Biochemist: A leucine on one of the target's helices sits amid the starting nanobody's side chains. The target is a recombinase family protein from Kribbella, possibly just one domain.

Target: MTGKAPAVAYVNANLLITESEVTRVRESMARFADEWGYDLDRVHVEDRTSGRSAFNAMVTQLTAEDITTVLVPSLHHFAGIGHPVEVKNHLQLLTAGRVIPTGTT

Starting nanobody: QVQLQESGGGLVQAGGSLRLSCAASGRTSGIYTMGWFRQAPGKEREFVAAIRLRRGTTNYADSVKGRFTISRDNAKNTVYLQMNSLKPEDTAVYYCAAVDMPSPTHYETYWGQGTQVTVSS

Co-folded model of the target and the binder:
């Protein structure tokens, strides 16, 4: 009996103006995951005090738990890590899986 | 440092098959995954397929599922991409890639120089 495929999410909160925007993005990603059949295990949120520690924690989770799907509101959320397309390509290679922009801001 | 050497590209008619190879050499013990990307003129480099070396888990871009198969020969540090039922839109430079990841916070991606695949109609 297969359930929903496991996924994690990454959000760069530095791109969002208010805490209510962060909450709405998290909720929208949860709805996207439910609608598309993903079991969204965790949303890793980067803020101005974390540097890239949330991204690193996400990578640790992906490799330790063999998760192959990363949700992100848009690729621009990777801009604090590196060039967005290159970060996407790295994650897809790393996981043997997919980075999926959900279309939220 | 890891070096990647691709081979097997060429010109083939639509509906045909090619098999690409990528041999890894150098410090290969930390390689976590290997895979293939492709880039057509004027387009961004796109994911094609990857394989997790320890577990053998594979994944494919939707556009190639059912036609392409990635595999690995662990003894040779080599991955293969069997490409069947080729279409003109598969025309691209194909790049081998590897993630060397001794730890989750210390990783490096290595790329081959690319091999041209041209599918004529």
């Amino acid at each position: 009996m297969t359930g929903k495929a496991p996924a994690v999410a990454y959000v760069n909160a530095n791109l969002l103006i208010t805490e209510s925007e962060v909450t709405r993005v998290r909720e929208s990603m949860a709805r996207f995951a439910d609608e598309w059949g993903y079991d969204l295990d965790r949303v890793h949120v980067e803020d101005r005090t974390s540097g890239r520690s949330a991204f690193n924690a996400m990578v640790t989770q992906l490799t330790a738990e063999d998760i192959t799907t990363v949700l992100v509101p848009s690729l621009h959320h990777f801009a604090g890590i590196g060039h967005p397309v290159e970060v996407k390509n790295h994650l897809q290679l790393l996981t043997a899986g997919r980075v999926i922009p959900t279309g939220t801001t | 440092q890891v070096q990647l050497q691709e081979s097997g590209g060429g010109l083939v008619q639509a509906g045909g098959s090619l098999r690409l190879s990528c041999a890894a050499s150098g410090r290969t013990s930390g390689i976590y995954t290997m895979g293939w990307f492709r880039q057509a003129p004027g387009k961004e480099r796109e994911f094609v397929a990857a394989i997790r070396l320890r577990r053998g888990t594979t994944n494919y871009a939707d556009s190639v599922k059912g036609r392409f198969t990635i595999s690995r020969d662990n003894a040779k540090n080599t991955v293969y991409l069997q490409m069947n039922s080729l279409k003109p839109e598969d025309t691209a430079v194909y790049y081998c890639a590897a993630v060397d990841m001794p730890s989750p916070t210390h990783y490096e991606t290595y790329w081959g120089q690319g091999t041209q695949v041209t599918v004529s109609s």

What surrounds that leucine?

Structural biologist: It is Leu93, counting sequentially along each chain rather than by an antibody scheme. Binder Phe37, Ala50, Ala97 and Val99 enclose it, while Arg52 and Arg55 form salt bridges with target Asp66. Every structure and outcome here is computed, with nothing measured in a lab.

Biochemist: Is Tyr32Trp/Thr33Ser, in the binder's CDR1, likely to reinforce the interaction?

Structural biologist: Yes, it is predicted to, and this candidate becomes the best design so far. Trp32 keeps tyrosine's packing against target Thr63 and Leu94 and adds a hydrogen bond to the Leu94 backbone. Ser33 gives up packing on Leu94 but still bonds to the Leu93 backbone. The extra bond may explain the gain, though neither substitution is isolated.

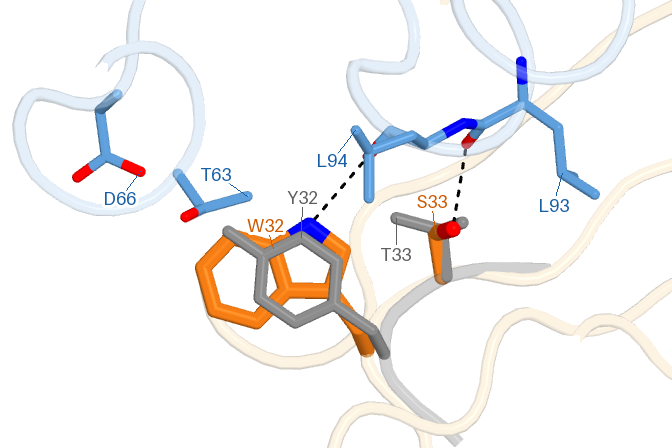
Tyr32Trp/Thr33Ser beside target Thr63, Leu93 and Leu94, with old side chains gray, new ones orange and target residues blue. These views use one predicted model apiece and draw its polar contacts as dashes; the description keeps to bonds found in a majority of the models.

Biochemist: Is Gly30Asn/Trp32Lys, also in CDR1, worse at binding than that design?

Structural biologist: Yes, it is predicted to be worse. Position 30 makes no lasting contact either way, while Lys32 loses the tryptophan's packing and hydrogen bond. A flexible, charged chain is probably a poor cover for target Leu94.

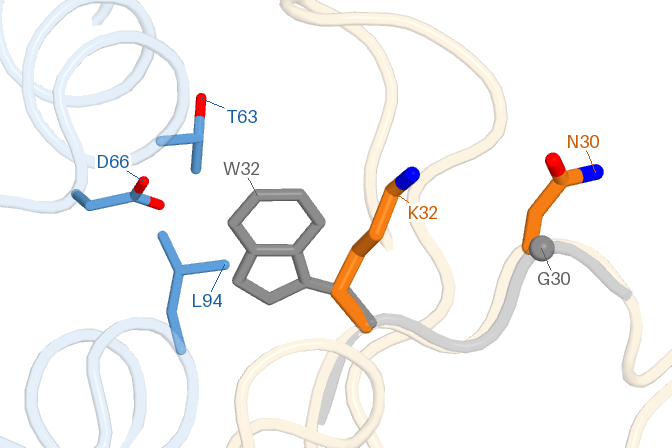
Gly30Asn/Trp32Lys near target Thr63 and Leu94.

Biochemist: Would you keep or drop Arg52Asn/Pro104Tyr, in CDR2 and CDR3?

Structural biologist: Drop it; predicted binding suffers. The short, neutral Asn52 loses the salt bridge to target Asp66 and only grazes Ala96. Tyr104, like the proline, merely brushes the target around Thr60, so the missing charge pair is the likelier cause.

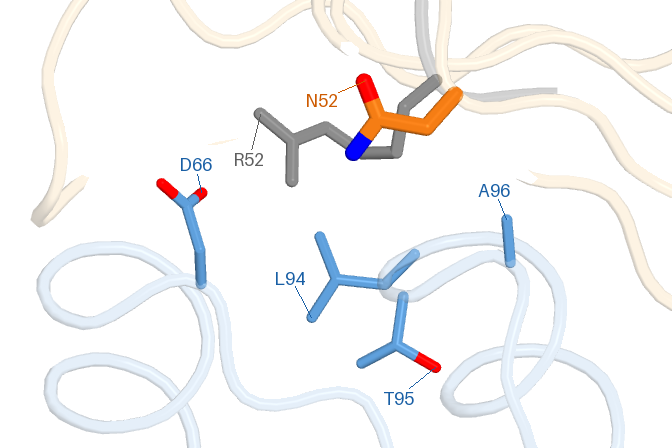
Arg52Asn near target Asp66 and Ala96.

Biochemist: What does Gly35Val/Asn59Trp, in CDR1 and CDR2, do to affinity?

Structural biologist: It lowers predicted affinity sharply, and no reliable binding arrangement emerges. Gly35 lies just against target Leu93, while Asn59 rests on Ala96 and Gly97 and bonds to the latter's backbone. Either larger side chain might crowd the interface, but that is conjecture.

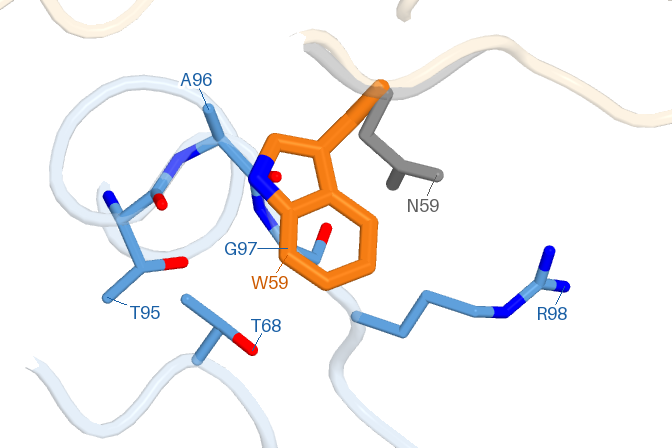
Asn59Trp, overlaid on the earlier design's pose, near target Ala96 and Gly97.

Biochemist: Would Ile31Leu/Thr57Phe, again in CDR1 and CDR2, tighten or loosen the grip?

Structural biologist: Tighten it, by prediction, making this the best design so far. Neither residue at 31 holds a contact. Thr57 hardly reaches target Ala96, whereas Phe57 lies against Asp66 and Thr68. The broad ring plausibly helps by covering loop surface that threonine leaves open.

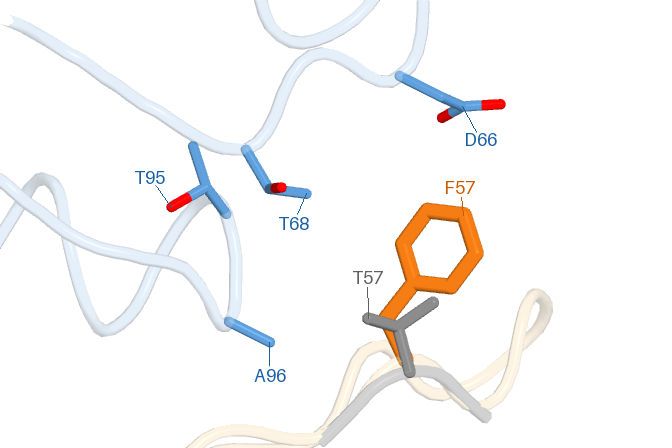
Thr57Phe near target Asp66, Thr68 and Ala96.

Biochemist: Is Trp32Lys/Met101Phe, in CDR1 and CDR3, likely to strengthen the interaction?

Structural biologist: No, it is expected to weaken it greatly. Lys32 again abandons target Thr63 and Leu94. Phe101 keeps methionine's contact with Thr63 and adds Val59, but binder Phe57 slips off Thr68. Both Lys32 candidates decline, which points to the lost tryptophan without clearing Phe101.

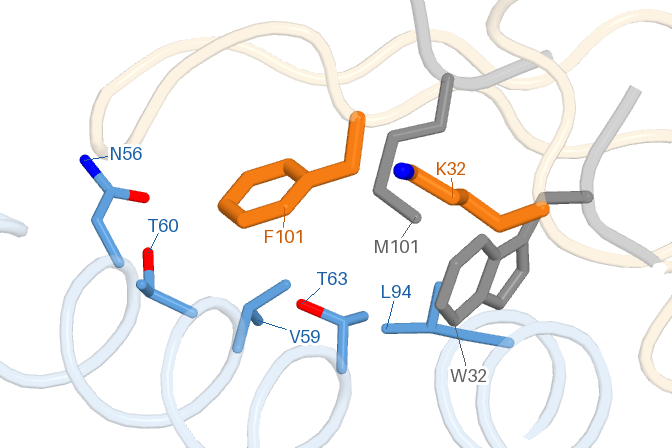
Trp32Lys/Met101Phe near target Val59, Thr63 and Leu94.

Biochemist: Does Arg55Ser/Thr109Val, in CDR2 and CDR3, bind worse than the best design so far?

Structural biologist: Yes, the prediction is worse. Ser55 loses arginine's packing and salt bridge with target Asp66, and binder Phe57 leaves that aspartate too. Val109 packs against target His90, which threonine only skims, but that apparently cannot compensate.

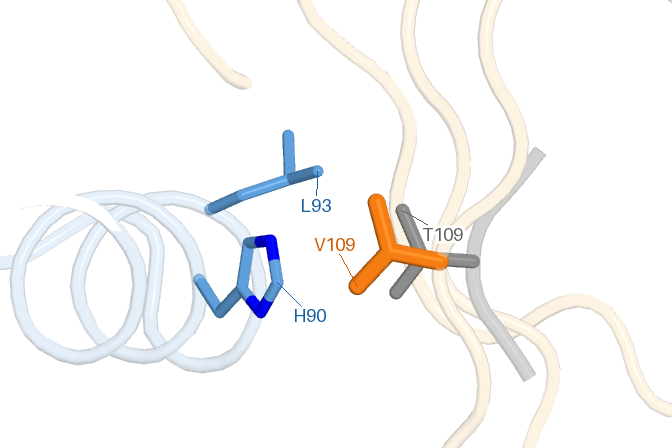
Thr109Val near target His90 and Leu93.

Biochemist: Keep or drop Thr58Val/Tyr107Leu, in the same loops?

Structural biologist: Either way; predicted binding hardly shifts, so neither substitution is carried forward. Position 58 just brushes target Ala96 in both. Leu107 trades tyrosine's contact with target Val59 for Phe55, Val87 and His90, while binder Met101 leaves Thr63 and Pro102 moves onto it. CDR3 seems to find comparable hydrophobic packing.

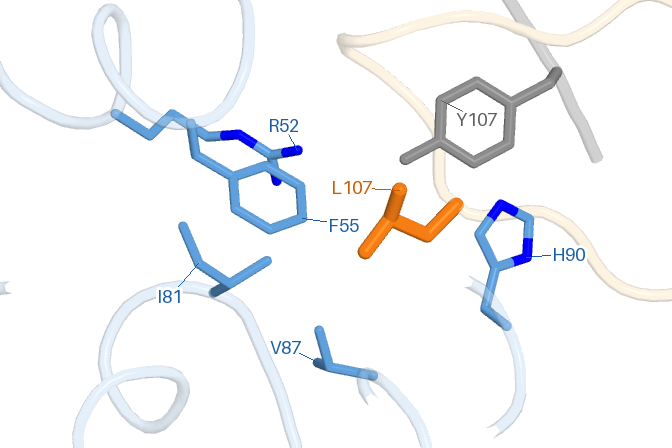
Tyr107Leu, with the old binder overlaid on the new pose, near target Phe55, Val87 and His90.

Biochemist: How does Ala50Val/Ala97Gly, in CDR2 and CDR3, affect affinity?

Structural biologist: Predicted affinity falls steeply. Val50 still contacts target Leu93 and Ala96, but binder Gly97 lacks the methyl group that rests on Leu93. Binder Asn59 also switches its backbone bond from target Gly97 to Ala96. Adding bulk on one side of the leucine and removing it on another may spoil a close fit.

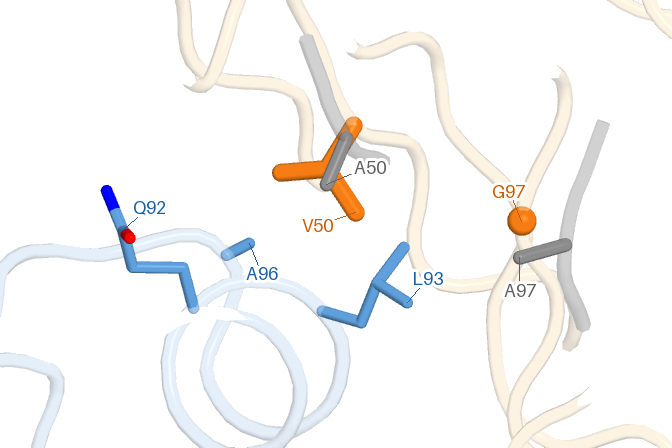
Ala50Val/Ala97Gly around target Leu93 and Ala96.

Biochemist: Would Asn59Thr/His106Tyr, in CDR2 and CDR3, tighten or loosen the hold?

Structural biologist: It is modelled as tighter and becomes the best design so far. Thr59 keeps asparagine's packing on target Ala96 and Gly97 and the backbone bond, while position 106 makes no stable contact before or after. Those contacts don't explain the gain, though elsewhere binder Tyr107 acquires a hydrogen bond to target His90, and Arg52 settles against Ala96.

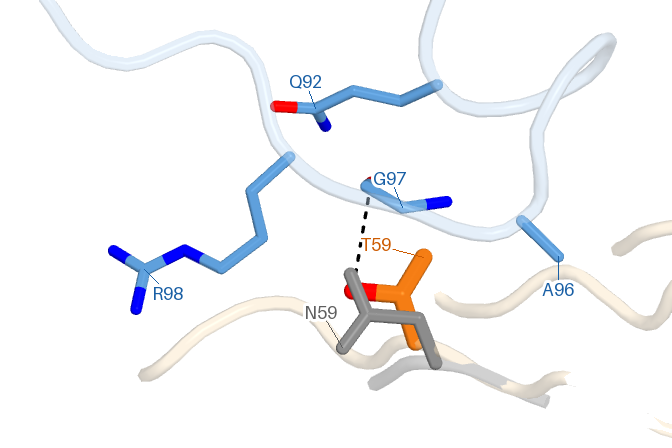
Asn59Thr near target Ala96 and Gly97.

Biochemist: Is Ser33Thr/Tyr107Lys, in CDR1 and CDR3, likely to reinforce binding?

Structural biologist: No, the prediction has it badly undermined. Thr33 touches target Leu93 but here lacks serine's backbone bond. Lys107 loses tyrosine's packing on target Val59 and His90 and its bond to the histidine. Since leucine is tolerated at 107, a charge may be unwelcome on this partly hydrophobic patch, though Thr33 could share the blame.

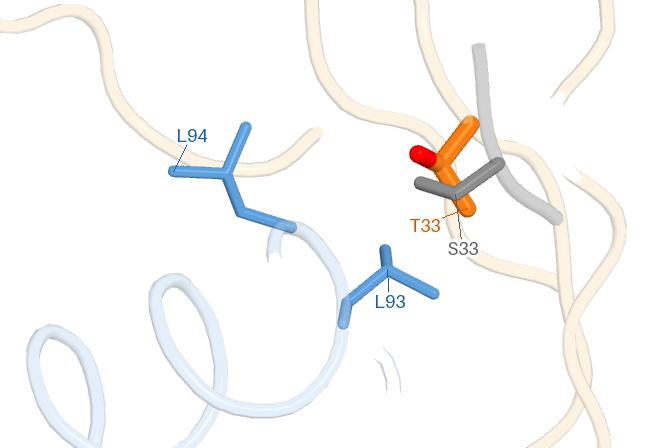
Ser33Thr near target Leu93 and Leu94.

Biochemist: Is the CDR2 candidate Arg52Asp/Phe57Tyr a worse binder than the best design so far?

Structural biologist: Yes, far worse in the prediction. Asp52 forfeits the salt bridge to target Asp66 and the packing on Thr95 and Ala96, and it puts a negative charge near that aspartate, probably repelling it. Tyr57 keeps Thr68 but loses Asp66. A salt bridge between binder Asp62 and target Arg98 is no rescue.

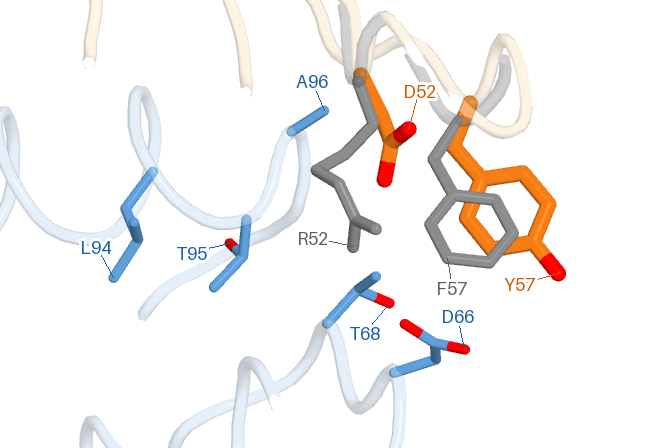
Arg52Asp/Phe57Tyr near target Asp66, Thr68, Thr95 and Ala96.

Biochemist: Would you keep Ser33Leu/Ile51Ser, in CDR1 and CDR2?

Structural biologist: Drop it; expected binding suffers severely, and the nanobody cannot be placed with confidence. Leucine has no hydroxyl to offer the target's Leu93 backbone and may be too large. Ile51 scarcely meets target Ala96, but serine there might destabilize the nanobody itself. Both explanations are tentative.

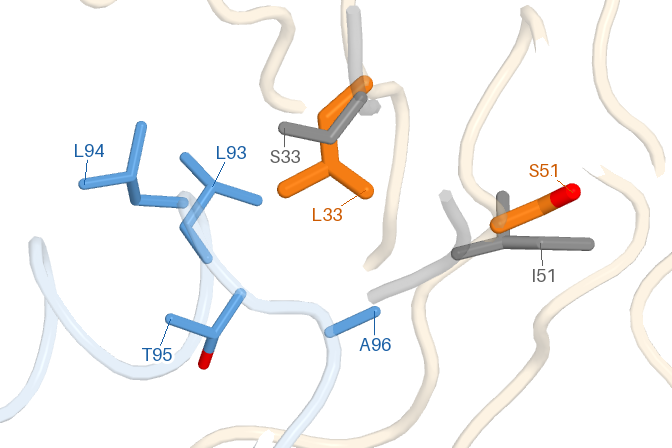
Ser33Leu/Ile51Ser near target Leu93 and Ala96.

Biochemist: What does Thr58Met/Thr59Leu, in CDR2, do to affinity?

Structural biologist: Nothing meaningful; computed affinity holds steady, and both threonines stay. Position 58 remains marginal beside target Ala96. Leu59 loses the bond to the Gly97 backbone but extends its packing to target Gln92 and Arg98, and binder Asp62 pairs with Arg98. These gains may balance the loss.

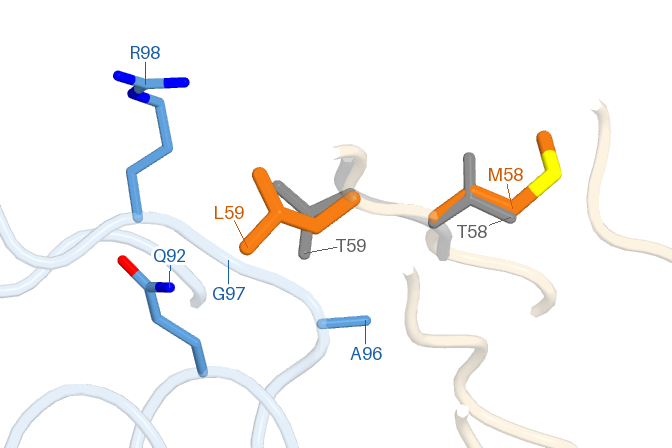
Thr58Met/Thr59Leu near target Gln92, Ala96, Gly97 and Arg98.

Biochemist: Would Ser33Thr/Arg52Leu, in CDR1 and CDR2, tighten or loosen the grip?

Structural biologist: Loosen it, according to the prediction. This time Thr33 keeps the bond to target Leu93, but Leu52 cannot form a salt bridge and only skims Asp66 and Ala96. Binder Arg54 pairs with Asp66 instead, while Arg55 and Phe57 stop packing on it. Every candidate replacing Arg52 declines, suggesting that its charge and reach matter.

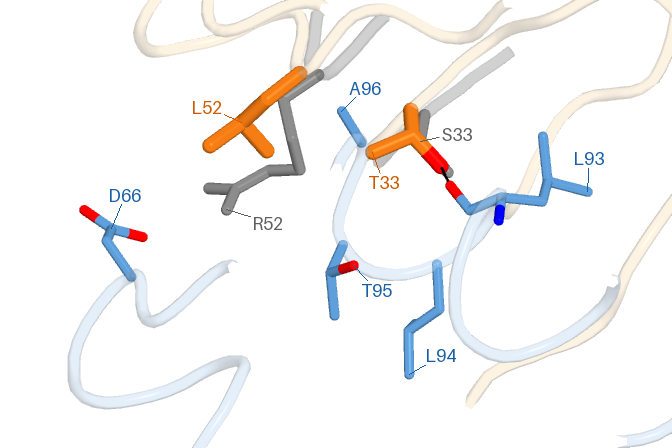
Ser33Thr/Arg52Leu near target Asp66, Leu93 and Ala96.

Biochemist: Is Phe57Thr/Thr59Ser, in CDR2, likely to reinforce the interaction?

Structural biologist: No, it is predicted to weaken it substantially. Ser59 preserves threonine's packing on target Ala96 and Gly97 and the backbone bond. Thr57 gives up Asp66 and Thr68, and binder Arg52 comes off Thr95. The missing ring is the likelier cause, consistent with the earlier gain when it arrives.

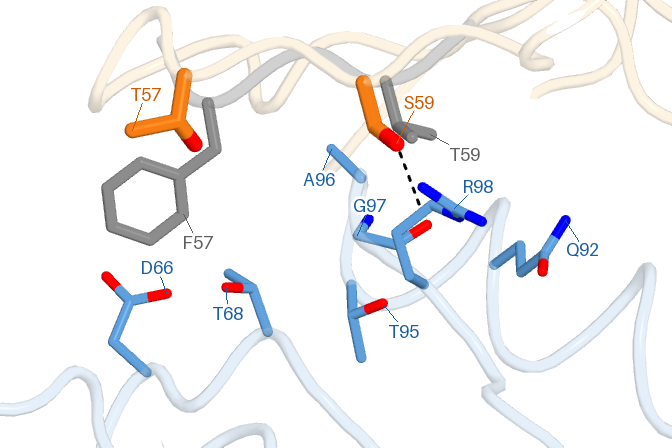
Phe57Thr/Thr59Ser near target Asp66, Thr68, Ala96 and Gly97.

Biochemist: Which design comes out best overall?

Structural biologist: The one carrying Ile31Leu/Tyr32Trp/Thr33Ser/Thr57Phe/Asn59Thr/His106Tyr. It is predicted to bind far better than the start, with a confidently modelled interface.

Final nanobody: QVQLQESGGGLVQAGGSLRLSCAASGRTSGLWSMGWFRQAPGKEREFVAAIRLRRGFTTYADSVKGRFTISRDNAKNTVYLQMNSLKPEDTAVYYCAAVDMPSPTYYETYWGQGTQVTVSS

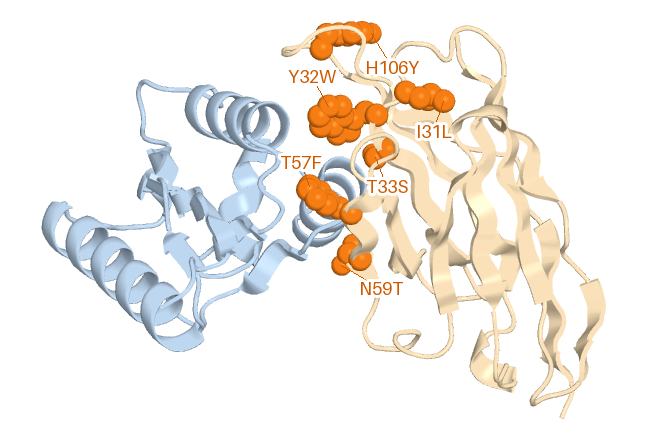
The whole final complex, with the target pale blue, the binder pale orange and side chains that differ from the start as orange spheres.

Biochemist: So what does this target want from a binder?

Structural biologist: The predictions favor a close hydrophobic fit around target Leu93, from binder Phe37, Ala50, Ala97 and Val99, with a small hydroxyl residue at 33 bonding to its backbone. They favor tryptophan at 32 over target Thr63 and Leu94, arginines at 52 and 55 facing Asp66, and phenylalanine at 57 across Asp66 and Thr68. Binder position 59 suits a modest side chain against target Ala96 and Gly97, and 107 takes tyrosine or leucine near His90.

They disfavor lysine at 32 or 107, losing either arginine, shrinking 57, resizing the alanines around Leu93, and bulk at 33, 35 or 59 that could crowd the interface. Because the substitutions come in pairs, each single-position preference remains an inference.